Target, a bacterial acyl carrier protein: MTDEIKLELLADLFECEVEDLSAEMSVDEIENWDSMTKLSLIVLMDDECGKTLTSDGIKAFKTVRDIMDFMG

Starting binder, an antibody Fv with heavy (HC) and light (LC) variable domains: VH: QVQLQESGPGLVKPSETLSLTCSVSGGSKRFPYSTWIRQPPGKGLEWVGYILSRSLTSYNPSLKSRITISVAPSKNHFSLELTSMTAADTAVYYCARVAYSSEELRVYWGQGTLVTVSS VL: DIVMTQSPVSLPVTPGEPASISCNSSQSEGLIPGLIFVDWYLQKPGQSPKLMIYLGSNQEFGVPDRFSGSGSGTDFTLKISRVEAEDVGVYYCMQRLKGLRTFGPGTRVDIK

The predicted pose of the binder on its target:
Amino acid sequence: MTDEIKLELLADLFECEVEDLSAEMSVDEIENWDSMTKLSLIVLMDDECGKTLTSDGIKAFKTVRDIMDFMG
Amino acid sequence: QVQLQESGPGLVKPSETLSLTCSVSGGSKRFPYSTWIRQPPGKGLEWVGYILSRSLTSYNPSLKSRITISVAPSKNHFSLELTSMTAADTAVYYCARVAYSSEELRVYWGQGTLVTVSS
Amino acid sequence: DIVMTQSPVSLPVTPGEPASISCNSSQSEGLIPGLIFVDWYLQKPGQSPKLMIYLGSNQEFGVPDRFSGSGSGTDFTLKISRVEAEDVGVYYCMQRLKGLRTFGPGTRVDIK
Repeated sequence: MTDEIKLELLADLFECEVEDLSAEMSVDEIENWDSMTKLSLIVLMDDECGKTLTSDGIKAFKTVRDIMDFMG
Repeated sequence: QVQLQESGPGLVKPSETLSLTCSVSGGSKRFPYSTWIRQPPGKGLEWVGYILSRSLTSYNPSLKSRITISVAPSKNHFSLELTSMTAADTAVYYCARVAYSSEELRVYWGQGTLVTVSS
Repeated sequence: DIVMTQSPVSLPVTPGEPASISCNSSQSEGLIPGLIFVDWYLQKPGQSPKLMIYLGSNQEFGVPDRFSGSGSGTDFTLKISRVEAEDVGVYYCMQRLKGLRTFGPGTRVDIK
């Protein structure tokens, strides 16, 4: 999965335009970083990335790049 | 109010390709799984496949080589093509959309359309 | 391939009494302990299915509090604390695993 596809998918998940999302952004800058968004990310990681994302894994994310790196 | 409606032929000849469209009105289109599910008459539900966003697909392995699911650029309709139809493919076909947004997860269903495969 | 089973096949119920439906997955490999990737659907007579419980124990919007889900490993349960007449229909579990979805065969709930 390319970085471009990762950013497009994450922009959809975060309900923002892909042009407004960058790998260098802090997760604290994501307006709707809430429990449902985190749940959706857990489902996405299992479905599309073959990765198991835990609550501790989510808490460890500091930037969008951290999320993209976990996606593979 | 989100509404889904299946459309397509109710009768398909053996070996031909089924083509169904699901029309979606209302609601948010963000992060949707656009899904096809079928139910043979008098039997249980069978997942056919999904398309996530615009291009990420997953298909039931027992049908995989025969399935194509696609979504319009506007995301206001998505489709199923199922090739090489047989009597075993006679079913009610449902479209569904799984949408995640802040505060909720929702699954919206079409009414279903019966597709009969008949010689 | 994953095979889902459900028990009982048919469950006659008395309104006001509790009910319990079980679902079992043939495959635990790829499932994470403590994560429940099972949803529950109700299909009422003549209707499309409706999501009731997602990801083990989360109630869908508008689902009454009397419905609850739980599970661990390969065993999953839907409970109705006090059955009402409107609860009749066929209940399906569905497992999510690595992009795949597998429905159970269904449990028919009817009033005695």

The site is mostly helical. It combines nonpolar residues (Leu9, Leu13, Met36, Leu39, Ile42, Val43, Leu44) with acidic ones (Glu8, Asp12, Glu15, Asp34, Asp46, Asp47, Glu48) and a polar stretch from Thr52 to Ser55. Numbering is sequential along each chain; binder residues carry HC or LC, and unprefixed residues belong to the target. None of these antibodies has been made or assayed, and all structures and binding effects are predictions. Each step is compared with the baseline, the best design up to that point.

Step 1 combines LC L55I and LC R101K, giving a much poorer predicted binder. In the starting design, LC Leu55 in CDR-L2 rests against Leu39 and Val43, while LC Arg101 in CDR-L3 forms a salt bridge with Asp47. The variant cannot be placed reliably on the target, so its contacts are unknown. Both swaps are conservative, but isoleucine branches closer to the backbone and lysine lacks arginine's broad hydrogen-bonding group; either difference could matter. The baseline stands.

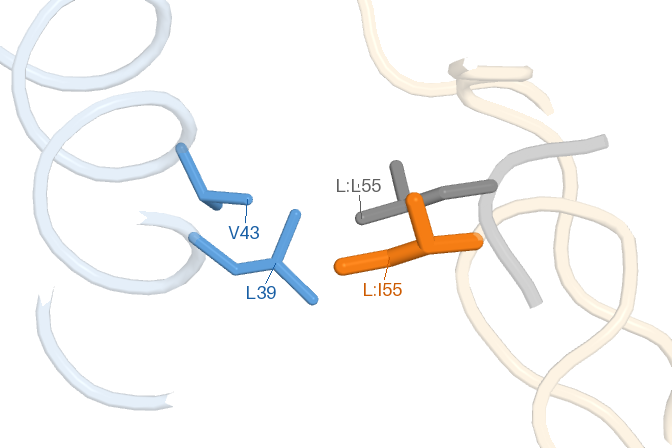
LC L55I beside Leu39 and Val43, with the old side chain in gray, the new one in orange and target residues in blue. In every panel, a dashed line is a polar contact in that particular model; the text goes by what most predictions agree on, which may be fewer bonds.

Step 2 introduces HC S101W, HC L105Y and LC F37Y, and predicted binding is about the same. In CDR-H3, HC Ser101 only grazes Glu15 and Met36, and tryptophan does little more against Leu13, Glu15 and Ser40. HC Tyr105 loses leucine's faint contact with Met36. In CDR-L1, LC Tyr37 keeps the ring's packing on Asp46 but not on Ile42. The added bulk finds no new surface to grip, and the swaps are dropped.

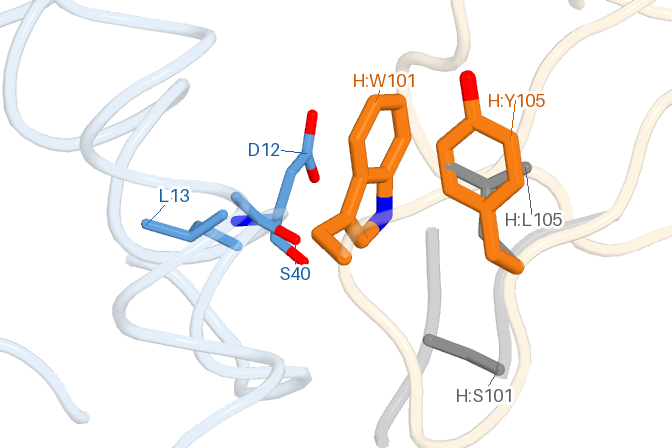
HC S101W and HC L105Y with Asp12, Leu13 and Ser40, the old binder overlaid on the new pose.

With HC K29R and HC R30G in CDR-H1, step 3 is expected to be a stronger binder. HC Arg30 had packed on Glu15 and Cys16, hydrogen-bonded to the Cys16 backbone and paired with Glu17; glycine merely brushes Asp12 and Glu15. HC Arg29 just reaches Glu15, where lysine had no lasting contact. These contacts do not explain the gain, although glycine might let the loop settle more comfortably. Both swaps enter the baseline.

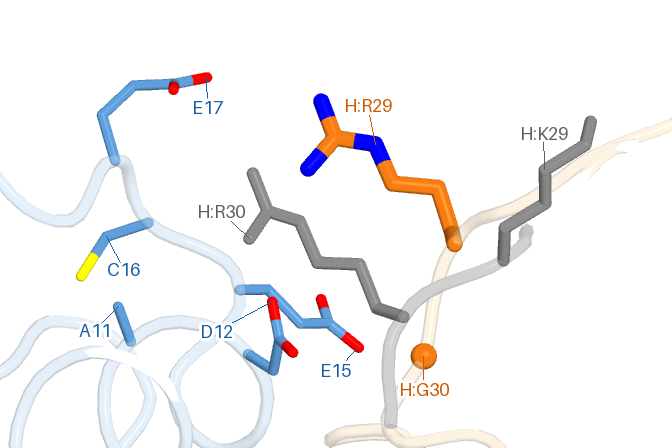
HC R30G and HC K29R near Ala11, Asp12, Glu15, Cys16 and Glu17.

Step 4 makes the single swap LC P33D in CDR-L1 and is a better predicted binder. Proline makes no steady contact here. Aspartate packs against Ile42, Thr54 and Ser55 and hydrogen-bonds to both the backbone and side chain of Ser55. A short carboxylate suits these neutral donors even on an acidic target, and the new bonds probably outweigh the accompanying approach of LC Glu29 to the like-charged Asp46. LC Asp33 is carried forward.

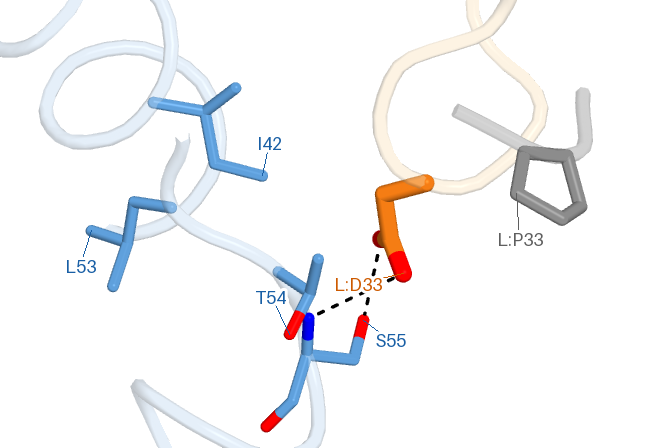
LC P33D with Ile42, Leu53, Thr54 and Ser55, the old binder overlaid on the new pose.

In step 5, HC G30Q, HC L56R and LC F37I yield a poorer predicted binder. HC Gln30 now packs on Glu15. In CDR-H2, HC Leu56 had lain against Ile5, Leu9 and Glu48; arginine keeps Leu9 and gains a salt bridge and a backbone hydrogen bond with Glu48, but gives up Ile5. LC Ile37 loses the phenylalanine's contact with Asp46. Lost packing may outweigh the new polar bonds, though the swaps cannot be separated. None is kept.

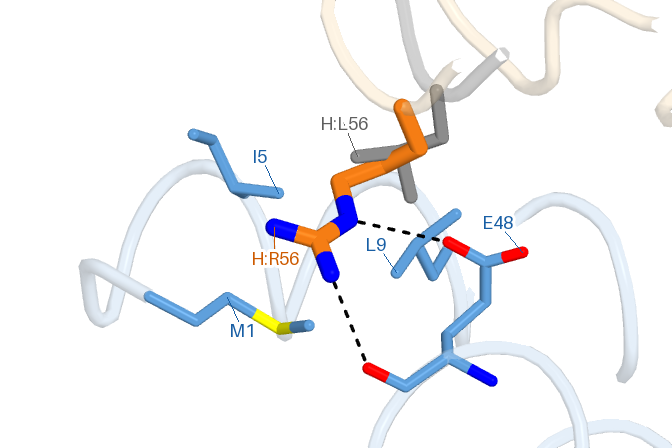
HC L56R among Met1, Ile5, Leu9 and Glu48.

Step 6, HC S102H alone, leaves predicted binding essentially unchanged. The CDR-H3 serine skims Glu15, Asn32 and Asp34, and histidine holds no contact at all. This position seems to contribute little, and the baseline retains serine.

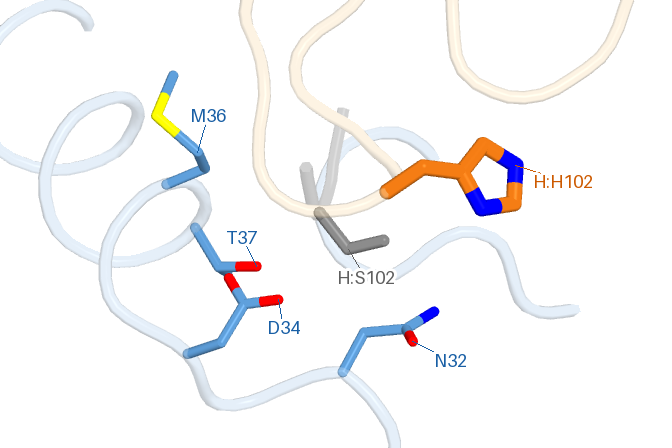
HC S102H near Asn32, Asp34, Met36 and Thr37.

Step 7 brings together HC F31Y, HC S101G and LC G99T and is expected to be a much weaker binder. HC Phe31 in CDR-H1 packs on Leu13, whereas tyrosine only grazes Asp12, and HC Gly101 sheds serine's marginal contacts. In CDR-L3, LC Thr99 loses the backbone hydrogen bond that glycine makes to Asp47. The LC Lys98 backbone bond to Asp46 and the packing of HC Tyr33 on Asp47 also disappear. A branched residue may distort a loop that relies on its backbone for binding. The swaps are discarded.

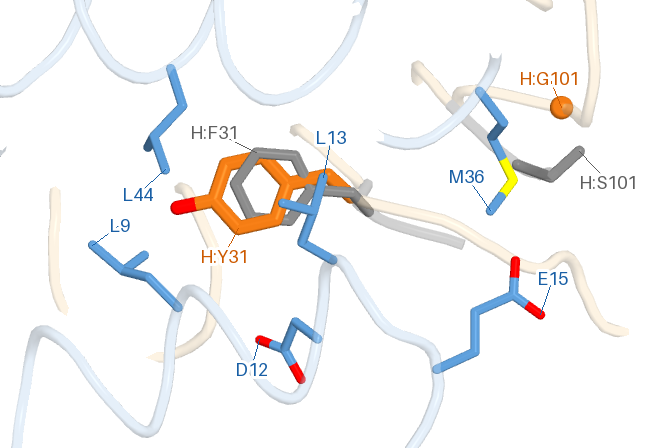
HC F31Y and HC S101G with Leu9, Asp12, Leu13, Glu15, Met36 and Leu44.

For step 8, HC Y50N, HC E104S and LC F37H produce a far poorer predicted binder. HC Tyr50 in CDR-H2 hydrogen-bonds to Glu48, which the shorter asparagine apparently cannot reach. LC His37 barely meets Asp46, on which phenylalanine had packed, and HC Ser104 trades a glancing contact with Met36 for one with Leu39. HC Tyr33 also stops packing on Asp47, and LC Asp33 on Thr54. Replacing the tyrosine and phenylalanine plausibly loosens the acidic patch, and the baseline is unchanged.

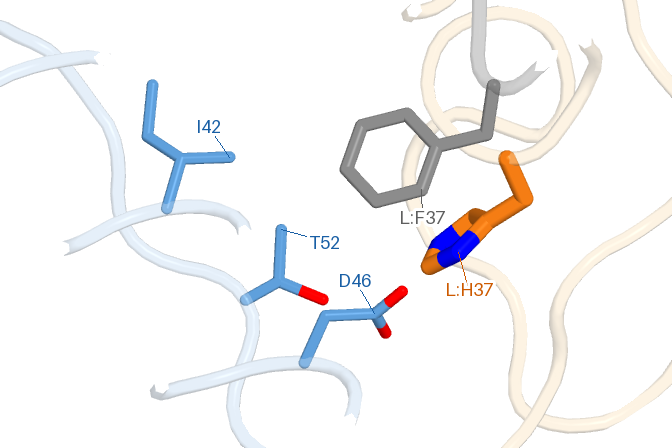
LC F37H beside Ile42, Asp46 and Thr52.

Step 9 applies HC F31L, HC Y50L and LC D33P, and the result is expected to be a much weaker binder. HC Leu31 extends phenylalanine's contact with Leu13 to Leu9 and Leu44. However, HC Leu50 has no hydroxyl to offer Glu48, and restoring LC Pro33 removes the bonds to Ser55 and the packing around them. Given step 4, that reversal probably accounts for part of the loss. The set is not adopted.

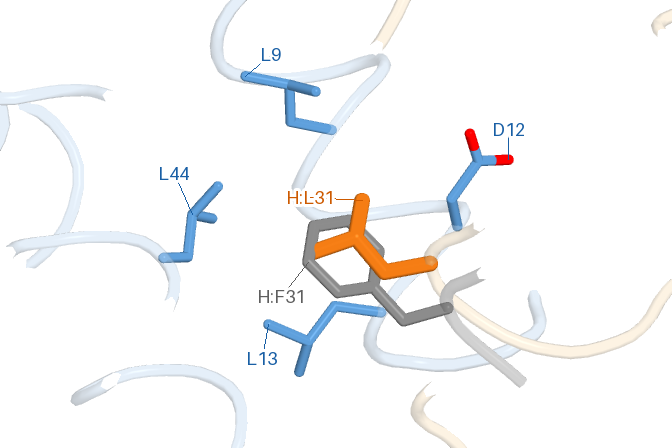
HC F31L with Leu9, Asp12, Leu13 and Leu44.

Step 10 pairs HC R29N with HC F31Y and is a comparable predicted binder. Neither new residue holds a contact, so the light touch on Glu15 and the packing on Leu13 are lost at little apparent cost. This suggests that HC F31Y was not the main cause of the decline in step 7. The baseline stays.

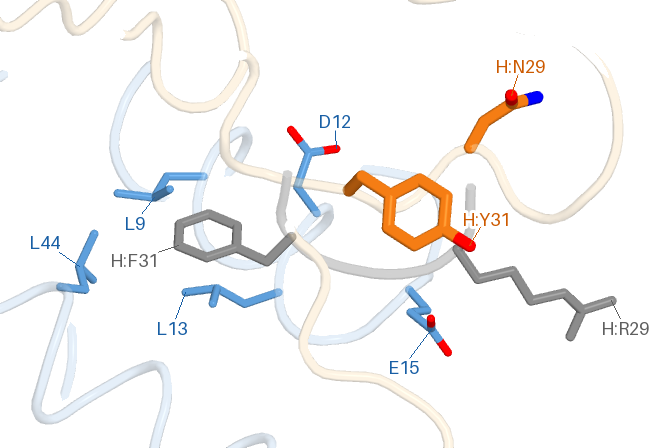
HC F31Y and HC R29N near Leu9, Asp12, Leu13, Glu15 and Leu44.

In step 11, HC F31L, HC Y100R and LC L35I give a better predicted binder. HC Leu31 again reaches Leu9, Leu13 and Leu44, a nonpolar cluster suited to its flexible aliphatic side chain. In CDR-H3, HC Tyr100 had packed on Met36 and Ser40; arginine keeps Met36 and adds a salt bridge to Asp34 and a hydrogen bond to Thr37. LC Ile35 in CDR-L1 covers Leu39 and Ile42 as leucine did. Packing also appears between HC Arg29 and Glu15, HC Pro32 and Asp12, and LC Tyr54 and Met36. The HC swaps offer the likeliest explanation, but neither is tested alone, and all three join the baseline.

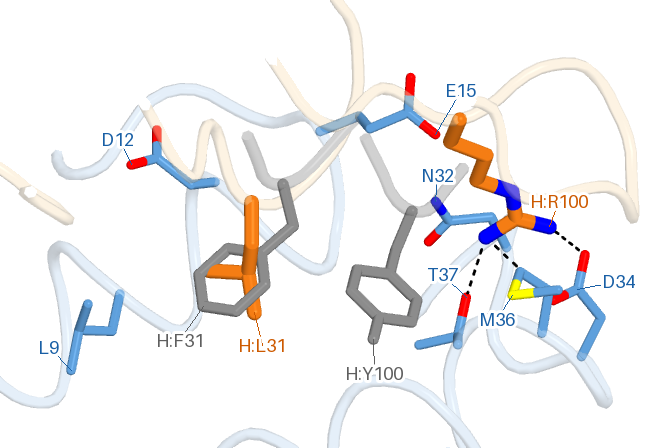
HC Y100R and HC F31L with Leu9, Asp12, Glu15, Asn32, Asp34, Met36 and Thr37.

Step 12 makes LC I32P, with no appreciable change in predicted binding. The CDR-L1 isoleucine packs on Thr52, whereas proline sits on Thr54. LC Leu31 takes over Thr52 and LC Phe37 regains Ile42, so the loop appears simply to redistribute its contacts. Isoleucine is retained.

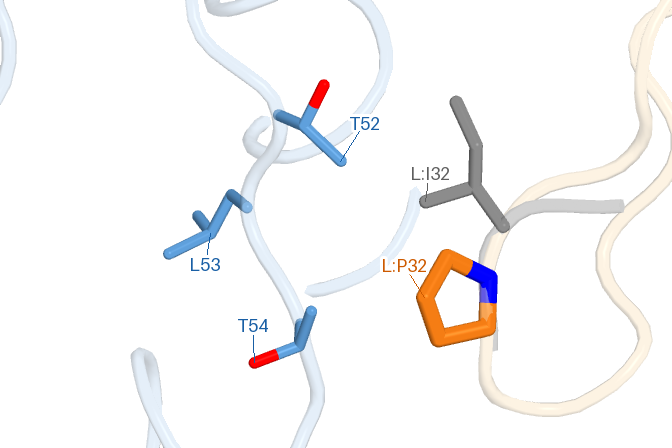
LC I32P along Thr52, Leu53 and Thr54.

With HC S101T and LC L31Y, step 13 is expected to bind about as well as the baseline. Neither position engages the target steadily before or after the swap, which fits the neutral result. Neither swap is kept.

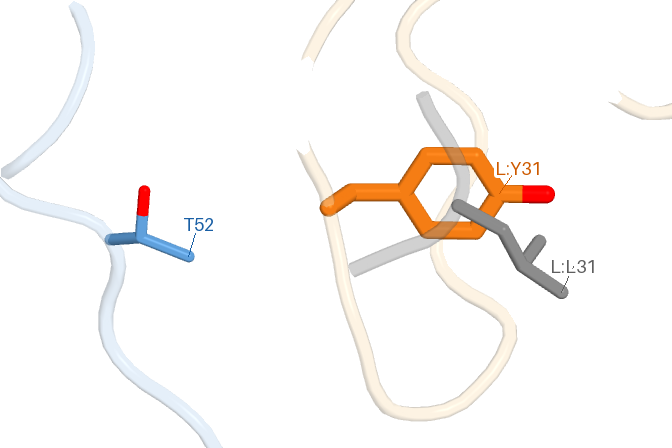
LC L31Y near Thr52, the old binder overlaid on the new pose.

Step 14 combines HC L52Y, HC L56H and LC G99D and is a much poorer predicted binder. In CDR-H2, HC Tyr52 preserves leucine's packing on Leu9 and Glu48, adding Leu44 and a hydrogen bond to the Leu9 backbone. HC His56 keeps Leu9 and adds Glu48. Nearby, HC Leu31 loses Leu9, and HC Arg29 moves its salt bridge from Glu15 to Glu17. LC Asp99 forfeits the backbone bond to Asp47 and sets a carboxylate against that acidic residue. Together with step 7, this points to a need for LC Gly99, although crowding around Leu9 may contribute. The baseline holds.

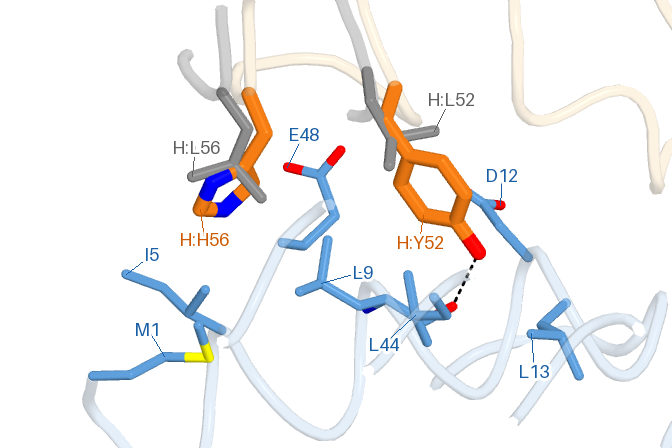
HC L52Y and HC L56H with Met1, Ile5, Leu9, Asp12, Leu13, Leu44 and Glu48.

Step 15 introduces HC S102H and LC K98G, and predicted binding stays level. HC position 102 is out of contact with either residue. LC Gly98 loses lysine's salt bridge to Asp46 but preserves the backbone hydrogen bond, suggesting that the side chain is dispensable here. The swaps are not carried forward.

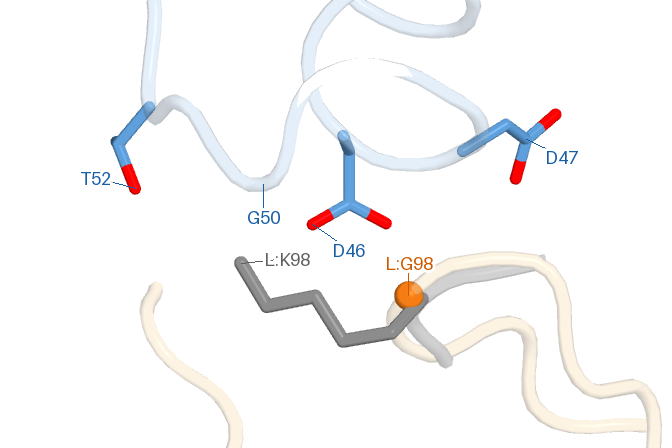
LC K98G beside Asp46, Asp47, Gly50 and Thr52.

The best design overall is that of step 11, which carries HC K29R, R30G, F31L and Y100R with LC P33D and L35I. Its interface is modelled with confidence, and it is expected to be a much stronger binder than the starting antibody.

Final sequence: VH: QVQLQESGPGLVKPSETLSLTCSVSGGSRGLPYSTWIRQPPGKGLEWVGYILSRSLTSYNPSLKSRITISVAPSKNHFSLELTSMTAADTAVYYCARVARSSEELRVYWGQGTLVTVSS VL: DIVMTQSPVSLPVTPGEPASISCNSSQSEGLIDGIIFVDWYLQKPGQSPKLMIYLGSNQEFGVPDRFSGSGSGTDFTLKISRVEAEDVGVYYCMQRLKGLRTFGPGTRVDIK

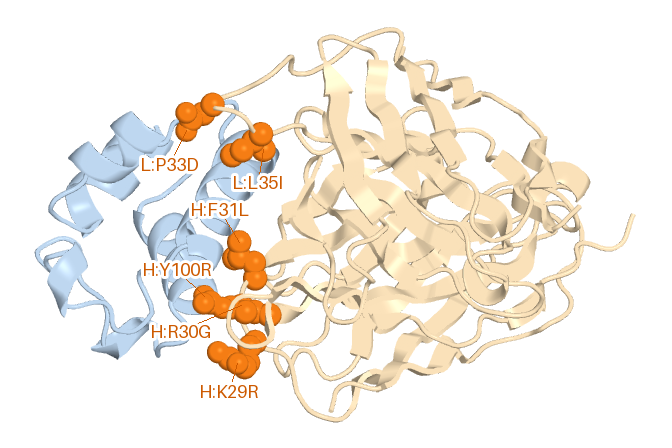
The whole final complex, with the target in pale blue, the binder in pale orange and side chains that differ from the start as orange spheres.

The predictions favor aliphatic side chains on this target's nonpolar patches and well-placed polar groups around them. HC Leu31, Leu52 and Leu56 cover the surface around Leu9, while LC Ile35 and Leu55 cover Leu39, Ile42 and Val43. The acidic run from Asp46 to Glu48 is held by the hydroxyls of HC Tyr33 and Tyr50, an aromatic ring at LC 37, the backbone of LC 98 and Gly99, and the charge of LC Arg101. At the edges, the favored design has HC Arg29 beside Glu15, glycine at HC 30, HC Arg100 reaching Asp34 and Thr37, and LC Asp33 bonding to Ser55; only the last is supported by an isolated swap.

The predictions argue against giving LC Gly99 a side chain, removing the HC Tyr50 hydroxyl, returning LC 33 to proline, or altering LC Leu55 and Arg101 together, though these cautions rest mostly on combined swaps. Extra bulk at HC 101, 102 and 105 or LC 31 brings no expected benefit, and a salt bridge to this acidic surface does not by itself ensure a better predicted binder.